Client: How does a small binder grip a surface where arginines and acidic side chains surround a modest nonpolar patch? My target is an Amphi-Trp domain-containing protein from Halobacteria.

Its sequence is: MAEAGTDPTVIESLAVTTEDVVAAVEASDRDRRDAVLRVTPPFSPRMRARLHVEGGEGTYEGPEPIHVEPRAFVSDDVPRFPGRGAERWRSSVRDALQKRVILDTCSGRLTVRVSYLG

My starting minibinder, 63 residues long, is: QDVFDPGESEEENAEQIRFRYRLLVKELGMSWRQFLRRLGREERRFFRRHHPAIAAAAEAAAA

In silico complex, binder last:
Amino acid sequence: MAEAGTDPTVIESLAVTTEDVVAAVEASDRDRRDAVLRVTPPFSPRMRARLHVEGGEGTYEGPEPIHVEPRAFVSDDVPRFPGRGAERWRSSVRDALQKRVILDTCSGRLTVRVSYLG
Amino acid sequence: QDVFDPGESEEENAEQIRFRYRLLVKELGMSWRQFLRRLGREERRFFRRHHPAIAAAAEAAAA
């Protein structure tokens, strides 16, 4: 019997805070640190994604976490972070959040629904 | 529970809170007050336990 929580294709939805997405997109646009939204096993139909910042992380013994590029959560229409006037830009990100995102996993690609907290 | 991930080890969660502080506060310019507000009560306790010097500096700056 397969070990519980190892199959990412069971995921149906992600919950993520809007603040984490906005911060991750800003960081990624600034080319500062590898900031991603991460989904950590064990996997279940309803998962939480969290801002994860690369910082010498070790390896997992079990199934790998899923890393989602920040811009996957945001419409292509939102321009790159401008440096100044940031609050207007952050508002535009909040207005352009995608309802679904595609996860690239070791088991293939799957489309999941996204719930934005906060 | 916004930062604390139950799927991670305690050590990794502690490191992620520290890395998040560096990114959000030091690099992106979030105020200490905003950073502390994003942490829930349990996350603040966890942060103090694992990074007491950073937490003390954050609380002093927010006072």
């Amino acid at each position: 019997m397969a070990e519980a929580g190892t199959d990412p294709t069971v995921i149906e939805s992600l919950a993520v805070t809007t603040e984490d997405v906005v911060a991750a997109v800003e960081a990624s646009d600034r080319d500062r640190r590898d900031a991603v939204l991460r989904v950590t096993p064990p996997f279940s139909p309803r998962m939480r994604a969290r801002l994860h910042v690369e910082g010498g992380e070790g390896t997992y013994e079990g199934p790998e976490p899923i890393h989602v590029e920040p811009r996957a959560f945001v419409s292509d229409d939102v321009p790159r972070f401008p440096g100044r006037g940031a609050e207007r830009w952050r508002s535009s990100v909040r207005d352009a959040l995608q309802k679904r995102v595609i996860l690239d996993t070791c088991s293939g690609r799957l489309t999941v629904r996204v719930s934005y907290l906060g | 529970q916004d930062v604390f991930d139950p799927g991670e080890s305690e050590e990794e969660n502690a490191e992620q809170i520290r890395f998040r502080y560096r990114l959000l506060v030091k690099e992106l310019g979030m105020s200490w007050r905003q950073f502390l507000r994003r942490l829930g009560r349990e996350e603040r306790r966890f942060f103090r336990r694992h990074h007491p010097a950073i937490a003390a500096a954050a609380e002093a700056a927010a006072a």

Consultant: Each structure and outcome here is a computed prediction, with no measurement behind it. The binder's opening loop pairs acidic residues with target Arg38, Arg48 and Arg50. Its first helix lies across target Ala27, Leu51, His52 and Val53, and its second reaches target Glu19 and Asp20. Residues belong to the binder unless I assign them to the target.

Client: What does Gln34Glu do in the second helix?

Consultant: It comes out about level in silico, so the start remains the current lead. Neither the amide nor the acid keeps a lasting contact with the target here.

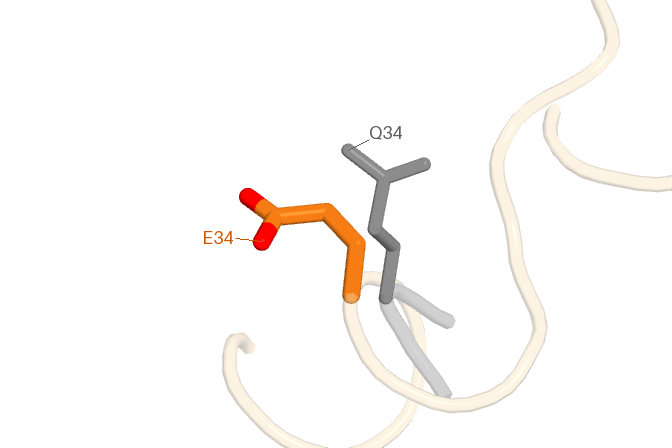
Gln34Glu is shown with the old side chain gray and the new one orange; target residues, blue in close-ups, are too distant to appear here. Dashes in these pictures mark polar contacts in a single prediction; some don't hold up in repeat predictions, and the text doesn't count them.

Client: And Asp5Glu, in the opening loop?

Consultant: This candidate underperforms in silico. Asp5 rests against target Thr40, hydrogen-bonds to it and forms a salt bridge with target Arg50. With glutamate, the binder cannot be placed reliably. The charge is unchanged, so the extra length probably matters.

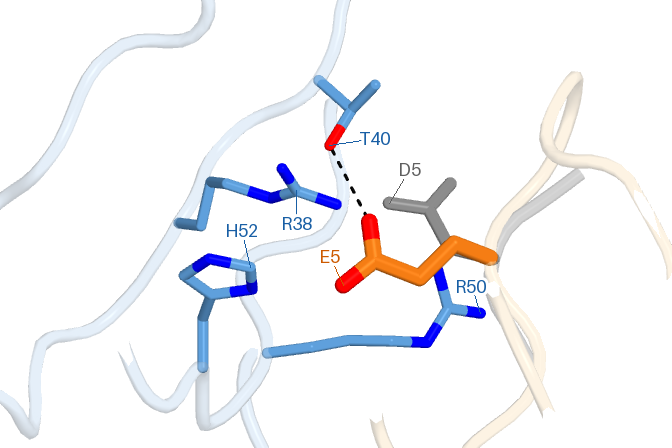
Asp5Glu is shown with target Arg38, Thr40, Arg50 and His52.

Client: What about Phe4Leu, next door?

Consultant: It outperforms the start by a wide margin in silico and becomes the current lead. Both side chains only graze target Arg50, while Leu23 gains packing against target Leu51. A smaller residue may let the binder settle differently, but the local contacts do not explain so large a gain.

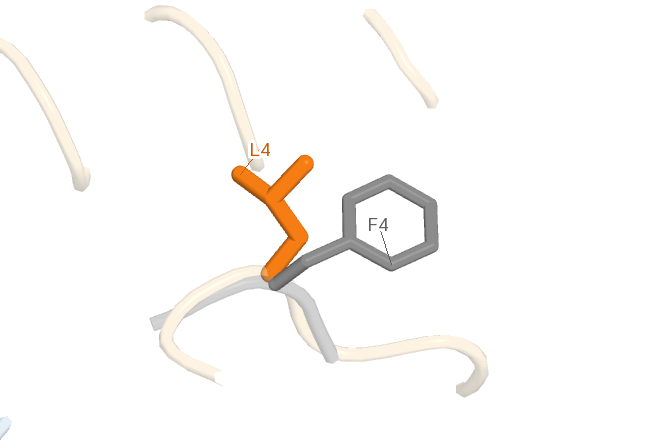
Phe4Leu is shown with no target residue near enough to draw.

Client: How does Leu24Ile fare in the first helix?

Consultant: It underperforms badly in silico. Leu24 brushes target Ala23, whereas isoleucine holds no consistent contact, although Asp2 and Asp5 gain some. Isoleucine branches nearer the backbone and may suit this helix less well.

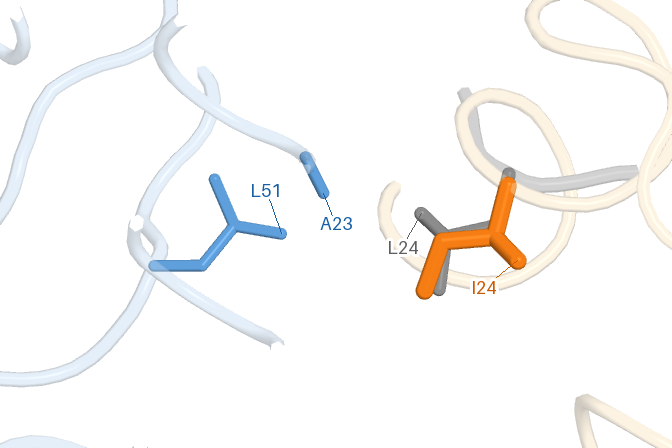
Leu24Ile is shown with target Ala23 and Leu51.

Client: What happens with Gln1Ser, at the tip of the chain?

Consultant: It outperforms the current lead in silico and is carried forward with Phe4Leu. Gln1 has no stable partner, while Ser1 makes a backbone hydrogen bond with target Arg50. Asp2 gives up its bonds to that arginine and settles against target Thr17, and Leu28 gains a backbone hydrogen bond with target Arg90. The benefit may lie in this rearrangement more than in serine's hydroxyl.

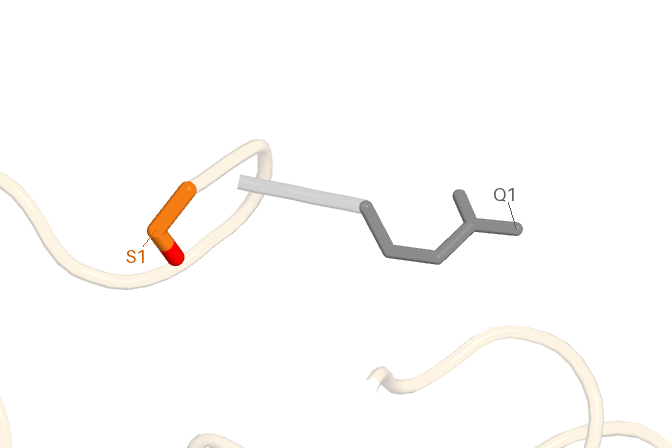
Gln1Ser is shown with the old binder laid onto the new pose and no target residue in range.

Client: Suppose Glu12Tyr and Arg20Val come together in the first helix.

Consultant: The pair underperforms in silico. Glu12 hardly reaches the target, whereas Tyr12 packs and hydrogen-bonds with target Arg38 and His52. Valine, however, loses Arg20's salt bridge to target Asp20 and most of its contact with target Leu51. That loss may outweigh the tyrosine's contacts, but neither mutation appears alone.

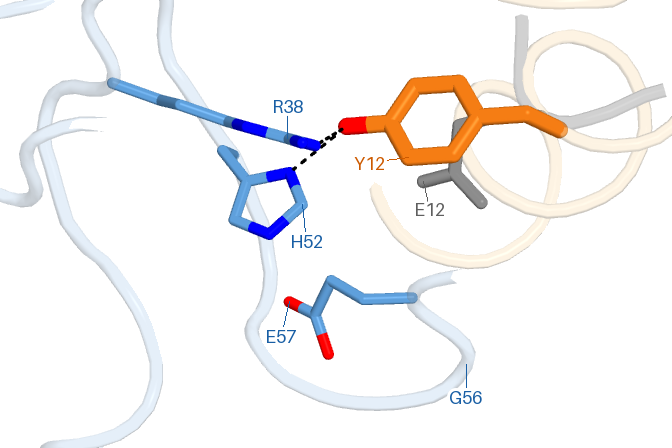
Glu12Tyr is shown with target Arg38, His52, Gly56 and Glu57.

Client: And Asp5Thr with Glu8Asp, both in the opening loop?

Consultant: In silico, they underperform heavily. Thr5 still touches target Thr40 but lacks the hydrogen bond to it and the salt bridge to target Arg50. Asp8 keeps the bridge to target Arg38 but no longer lies against target Thr40. Both lost charge and shorter reach could contribute.

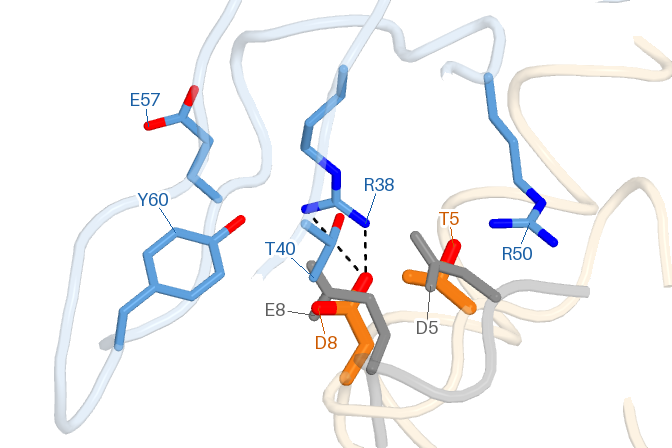
Asp5Thr and Glu8Asp are shown with target Arg38, Thr40, Arg50, Glu57 and Tyr60.

Client: What does Gln16Met do in the first helix?

Consultant: It underperforms the current lead in silico. Methionine preserves the packing against target His52 but cannot replace glutamine's hydrogen bond to the backbone of target Val53. This suggests that the polar amide matters as well as the bulk.

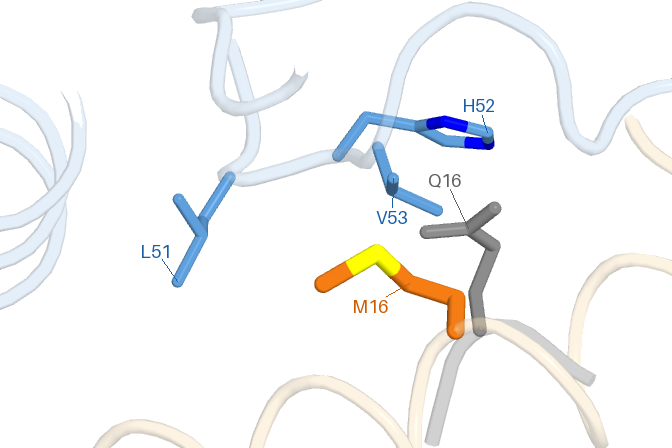
Gln16Met is shown with target Leu51, His52 and Val53.

Client: What if Gln16Met comes with Glu12Pro, in the same helix?

Consultant: That candidate underperforms severely in silico. No dependable binding arrangement emerges, so its contacts cannot be read. Methionine again removes the amide, and proline may add to the cost by constraining the helix backbone.

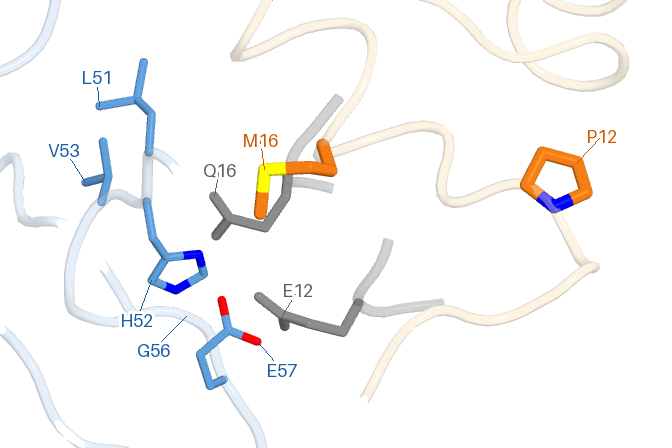
Gln16Met and Glu12Pro are shown with target Leu51, His52, Val53, Gly56 and Glu57.

Client: How does Gln34Glu fare on the current lead?

Consultant: This time it underperforms in silico. Gln34 has no regular partner, but Glu34 sits near target Glu19, where the negative charges probably repel. Ser1 and Leu28 also lose their backbone hydrogen bonds. The same mutation is neutral in the starting design, where this close approach is absent, so its cost seems to depend on context.

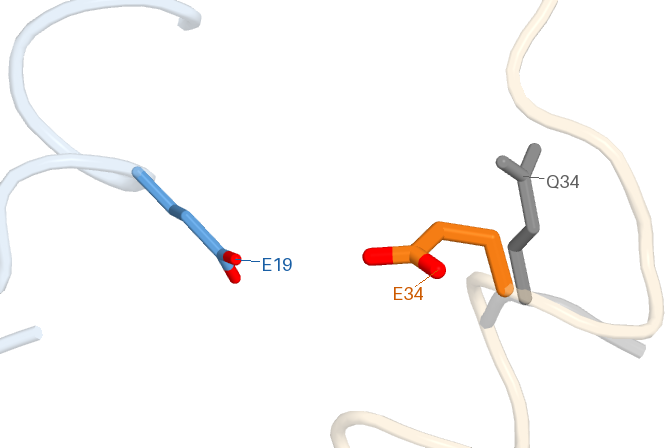
Gln34Glu is shown with target Glu19.

Client: What about Gln16Trp with Met30Asn, in the loop after the first helix?

Consultant: Together they underperform greatly in silico, and the binder's placement becomes uncertain. Met30 has no persistent target contact to lose, while Gln16 engages target His52 and Val53. The bulky tryptophan is a plausible cause, though asparagine could also disturb the fold.

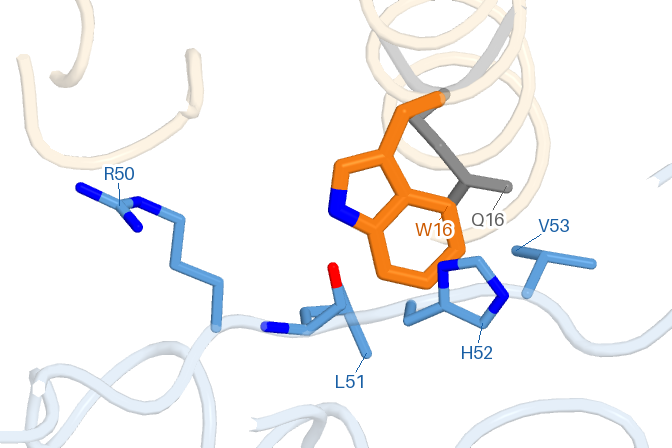
Gln16Trp is shown laid onto the earlier design's pose, with target Arg50, Leu51, His52 and Val53.

Client: And Glu12Asp with Arg38Leu, in the binder's first and second helices?

Consultant: This combination underperforms in silico. Position 12 stays at the margin, just skimming target Gly58 as aspartate. The binder's Arg38 packs against target Glu19 and forms a salt bridge with it, whereas leucine scarcely reaches it. The lost charge pair is the likelier cause, though the effects cannot be separated.

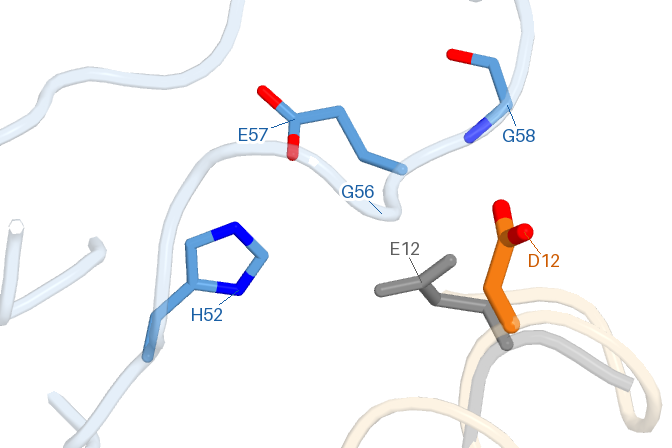
Glu12Asp is shown with target His52, Gly56, Glu57 and Gly58.

Client: How about Asp5Trp in the loop with Phe19Met in the first helix?

Consultant: They underperform by a large margin in silico. Met19 keeps phenylalanine's packing against target Val53, but Trp5 retains none of aspartate's contacts with target Thr40 and Arg50. The binder shifts, and Asp2 loses its salt bridge to target Arg48. This fits a need for a short acid at position 5, without clearing methionine.

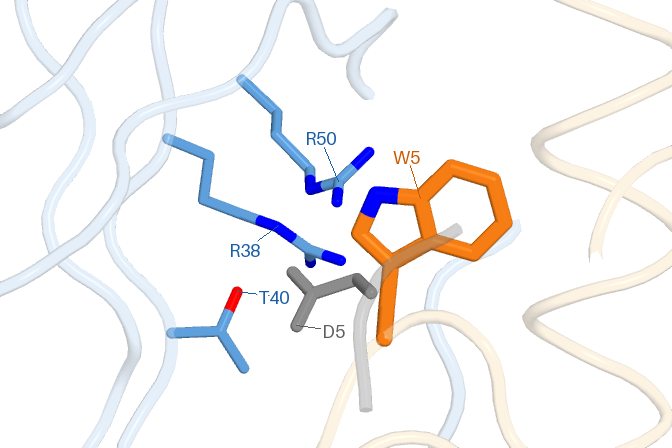
Asp5Trp is shown with target Arg38, Thr40 and Arg50.

Client: What does Leu23Lys do in the first helix?

Consultant: In silico, it underperforms sharply. Leucine lies against target Ala27 and Leu51. Lysine still touches the latter but brings a positive charge near target Arg30. The binder moves and its loop contacts rearrange, plausibly because this nonpolar spot beside an arginine disfavors a cation.

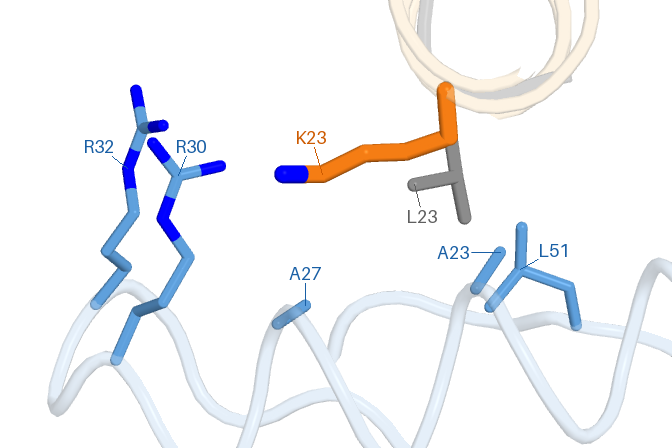
Leu23Lys is shown with the old binder laid onto the new pose, beside target Ala23, Ala27, Arg30, Arg32 and Leu51.

Client: And Phe19Leu with Glu43Gly, in the first and third helices?

Consultant: The pair outperforms the current lead in silico, and both are carried forward. Leu19 packs against target Val53 as phenylalanine does, and position 43 has no sustained target contact either way. Arg20 gains a hydrogen bond to the backbone of target Leu51, Leu24 replaces Leu23 against that residue, and Leu4 gains a backbone hydrogen bond with target Arg50. A smaller residue 19 may seat the helix better, but neither mutation can take sole credit.

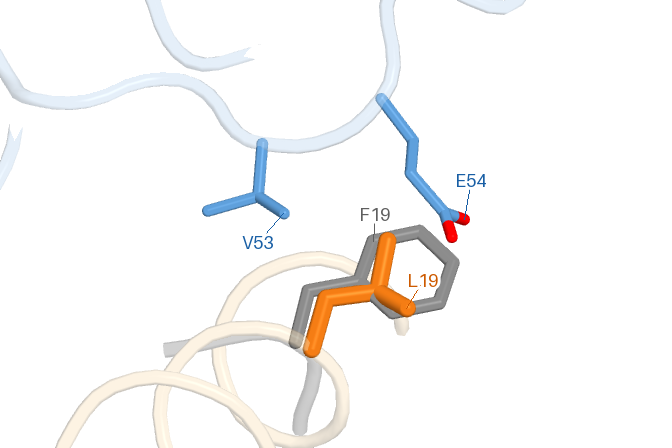
Phe19Leu is shown with target Val53 and Glu54.

Client: What about Leu4Glu in the loop with Leu28Phe in the first helix?

Consultant: This candidate strongly underperforms in silico. Position 4 trades its backbone hydrogen bond with target Arg50 for backbone pairing with target Arg46 and Arg48. Phe28 still meets target Glu26 and Arg30 but touches target Ala27 instead of Ala23. The binder shifts, and Val3 gains packing while Ser1 and Asp2 lose contacts. Either mutation could drive that move.

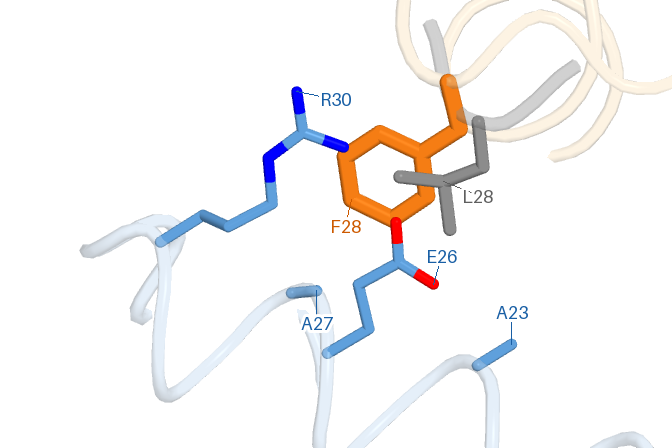
Leu28Phe is shown with target Ala23, Glu26, Ala27 and Arg30.

Client: And Leu4Phe, restoring the starting residue?

Consultant: It underperforms by a wide margin in silico. The backbone hydrogen bond with target Arg50 survives, but Asp2 loses its packing against target Thr17, and Glu8 against target Thr40. Leucine is favored in both directions of this swap, perhaps through its effect on the loop's shape.

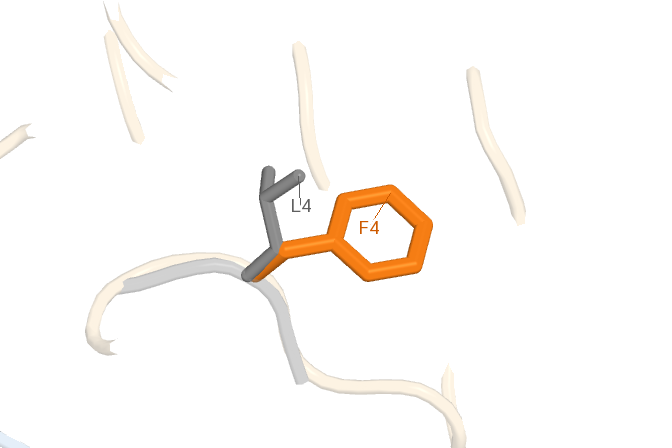
Leu4Phe is shown with no target residue close enough to draw.

Client: Which candidate ranks highest overall?

Consultant: The one carrying Gln1Ser, Phe4Leu, Phe19Leu and Glu43Gly. It far outperforms the start in silico, and its interface is predicted with confidence.

Its sequence is: SDVLDPGESEEENAEQIRLRYRLLVKELGMSWRQFLRRLGREGRRFFRRHHPAIAAAAEAAAA

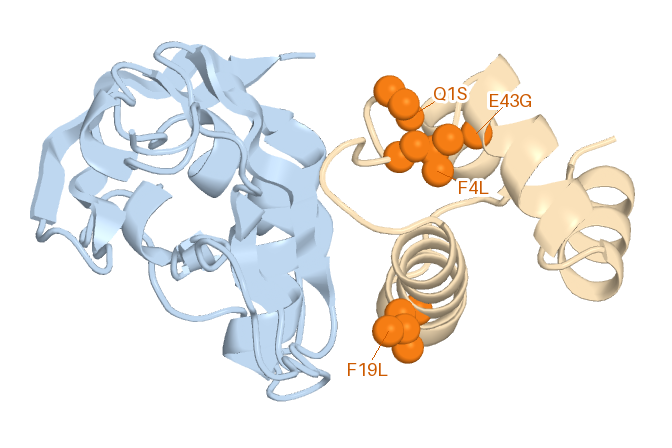
The whole final complex is shown with the target pale blue, the binder pale orange and side chains that differ from the start as orange spheres.

Client: So what does this target want from a binder?

Consultant: The predictions favor an acidic opening loop, with Asp2, Asp5 and Glu8 facing target Arg48, Arg50 and Arg38 respectively. Serine at position 1 and leucine at position 4 add backbone hydrogen bonds with target Arg50.

Along the first helix, they favor leucines at 19, 23, 24 and 28, covering target Val53, Ala27, Leu51 and Ala23. Polar partners surround that patch: Gln16 for target His52 and the backbone of target Val53, Arg20 for target Asp20, Glu27 for target Arg33, and the binder's Gln34 and Arg38 for target Glu19.

They disfavor phenylalanine at 4, a longer acid at 5, methionine at 16, lysine at 23, isoleucine at 24, and an acid at 34 when it approaches target Glu19. Removing the charge at 5, 20 or 38 also looks costly, though that evidence comes only from paired mutations.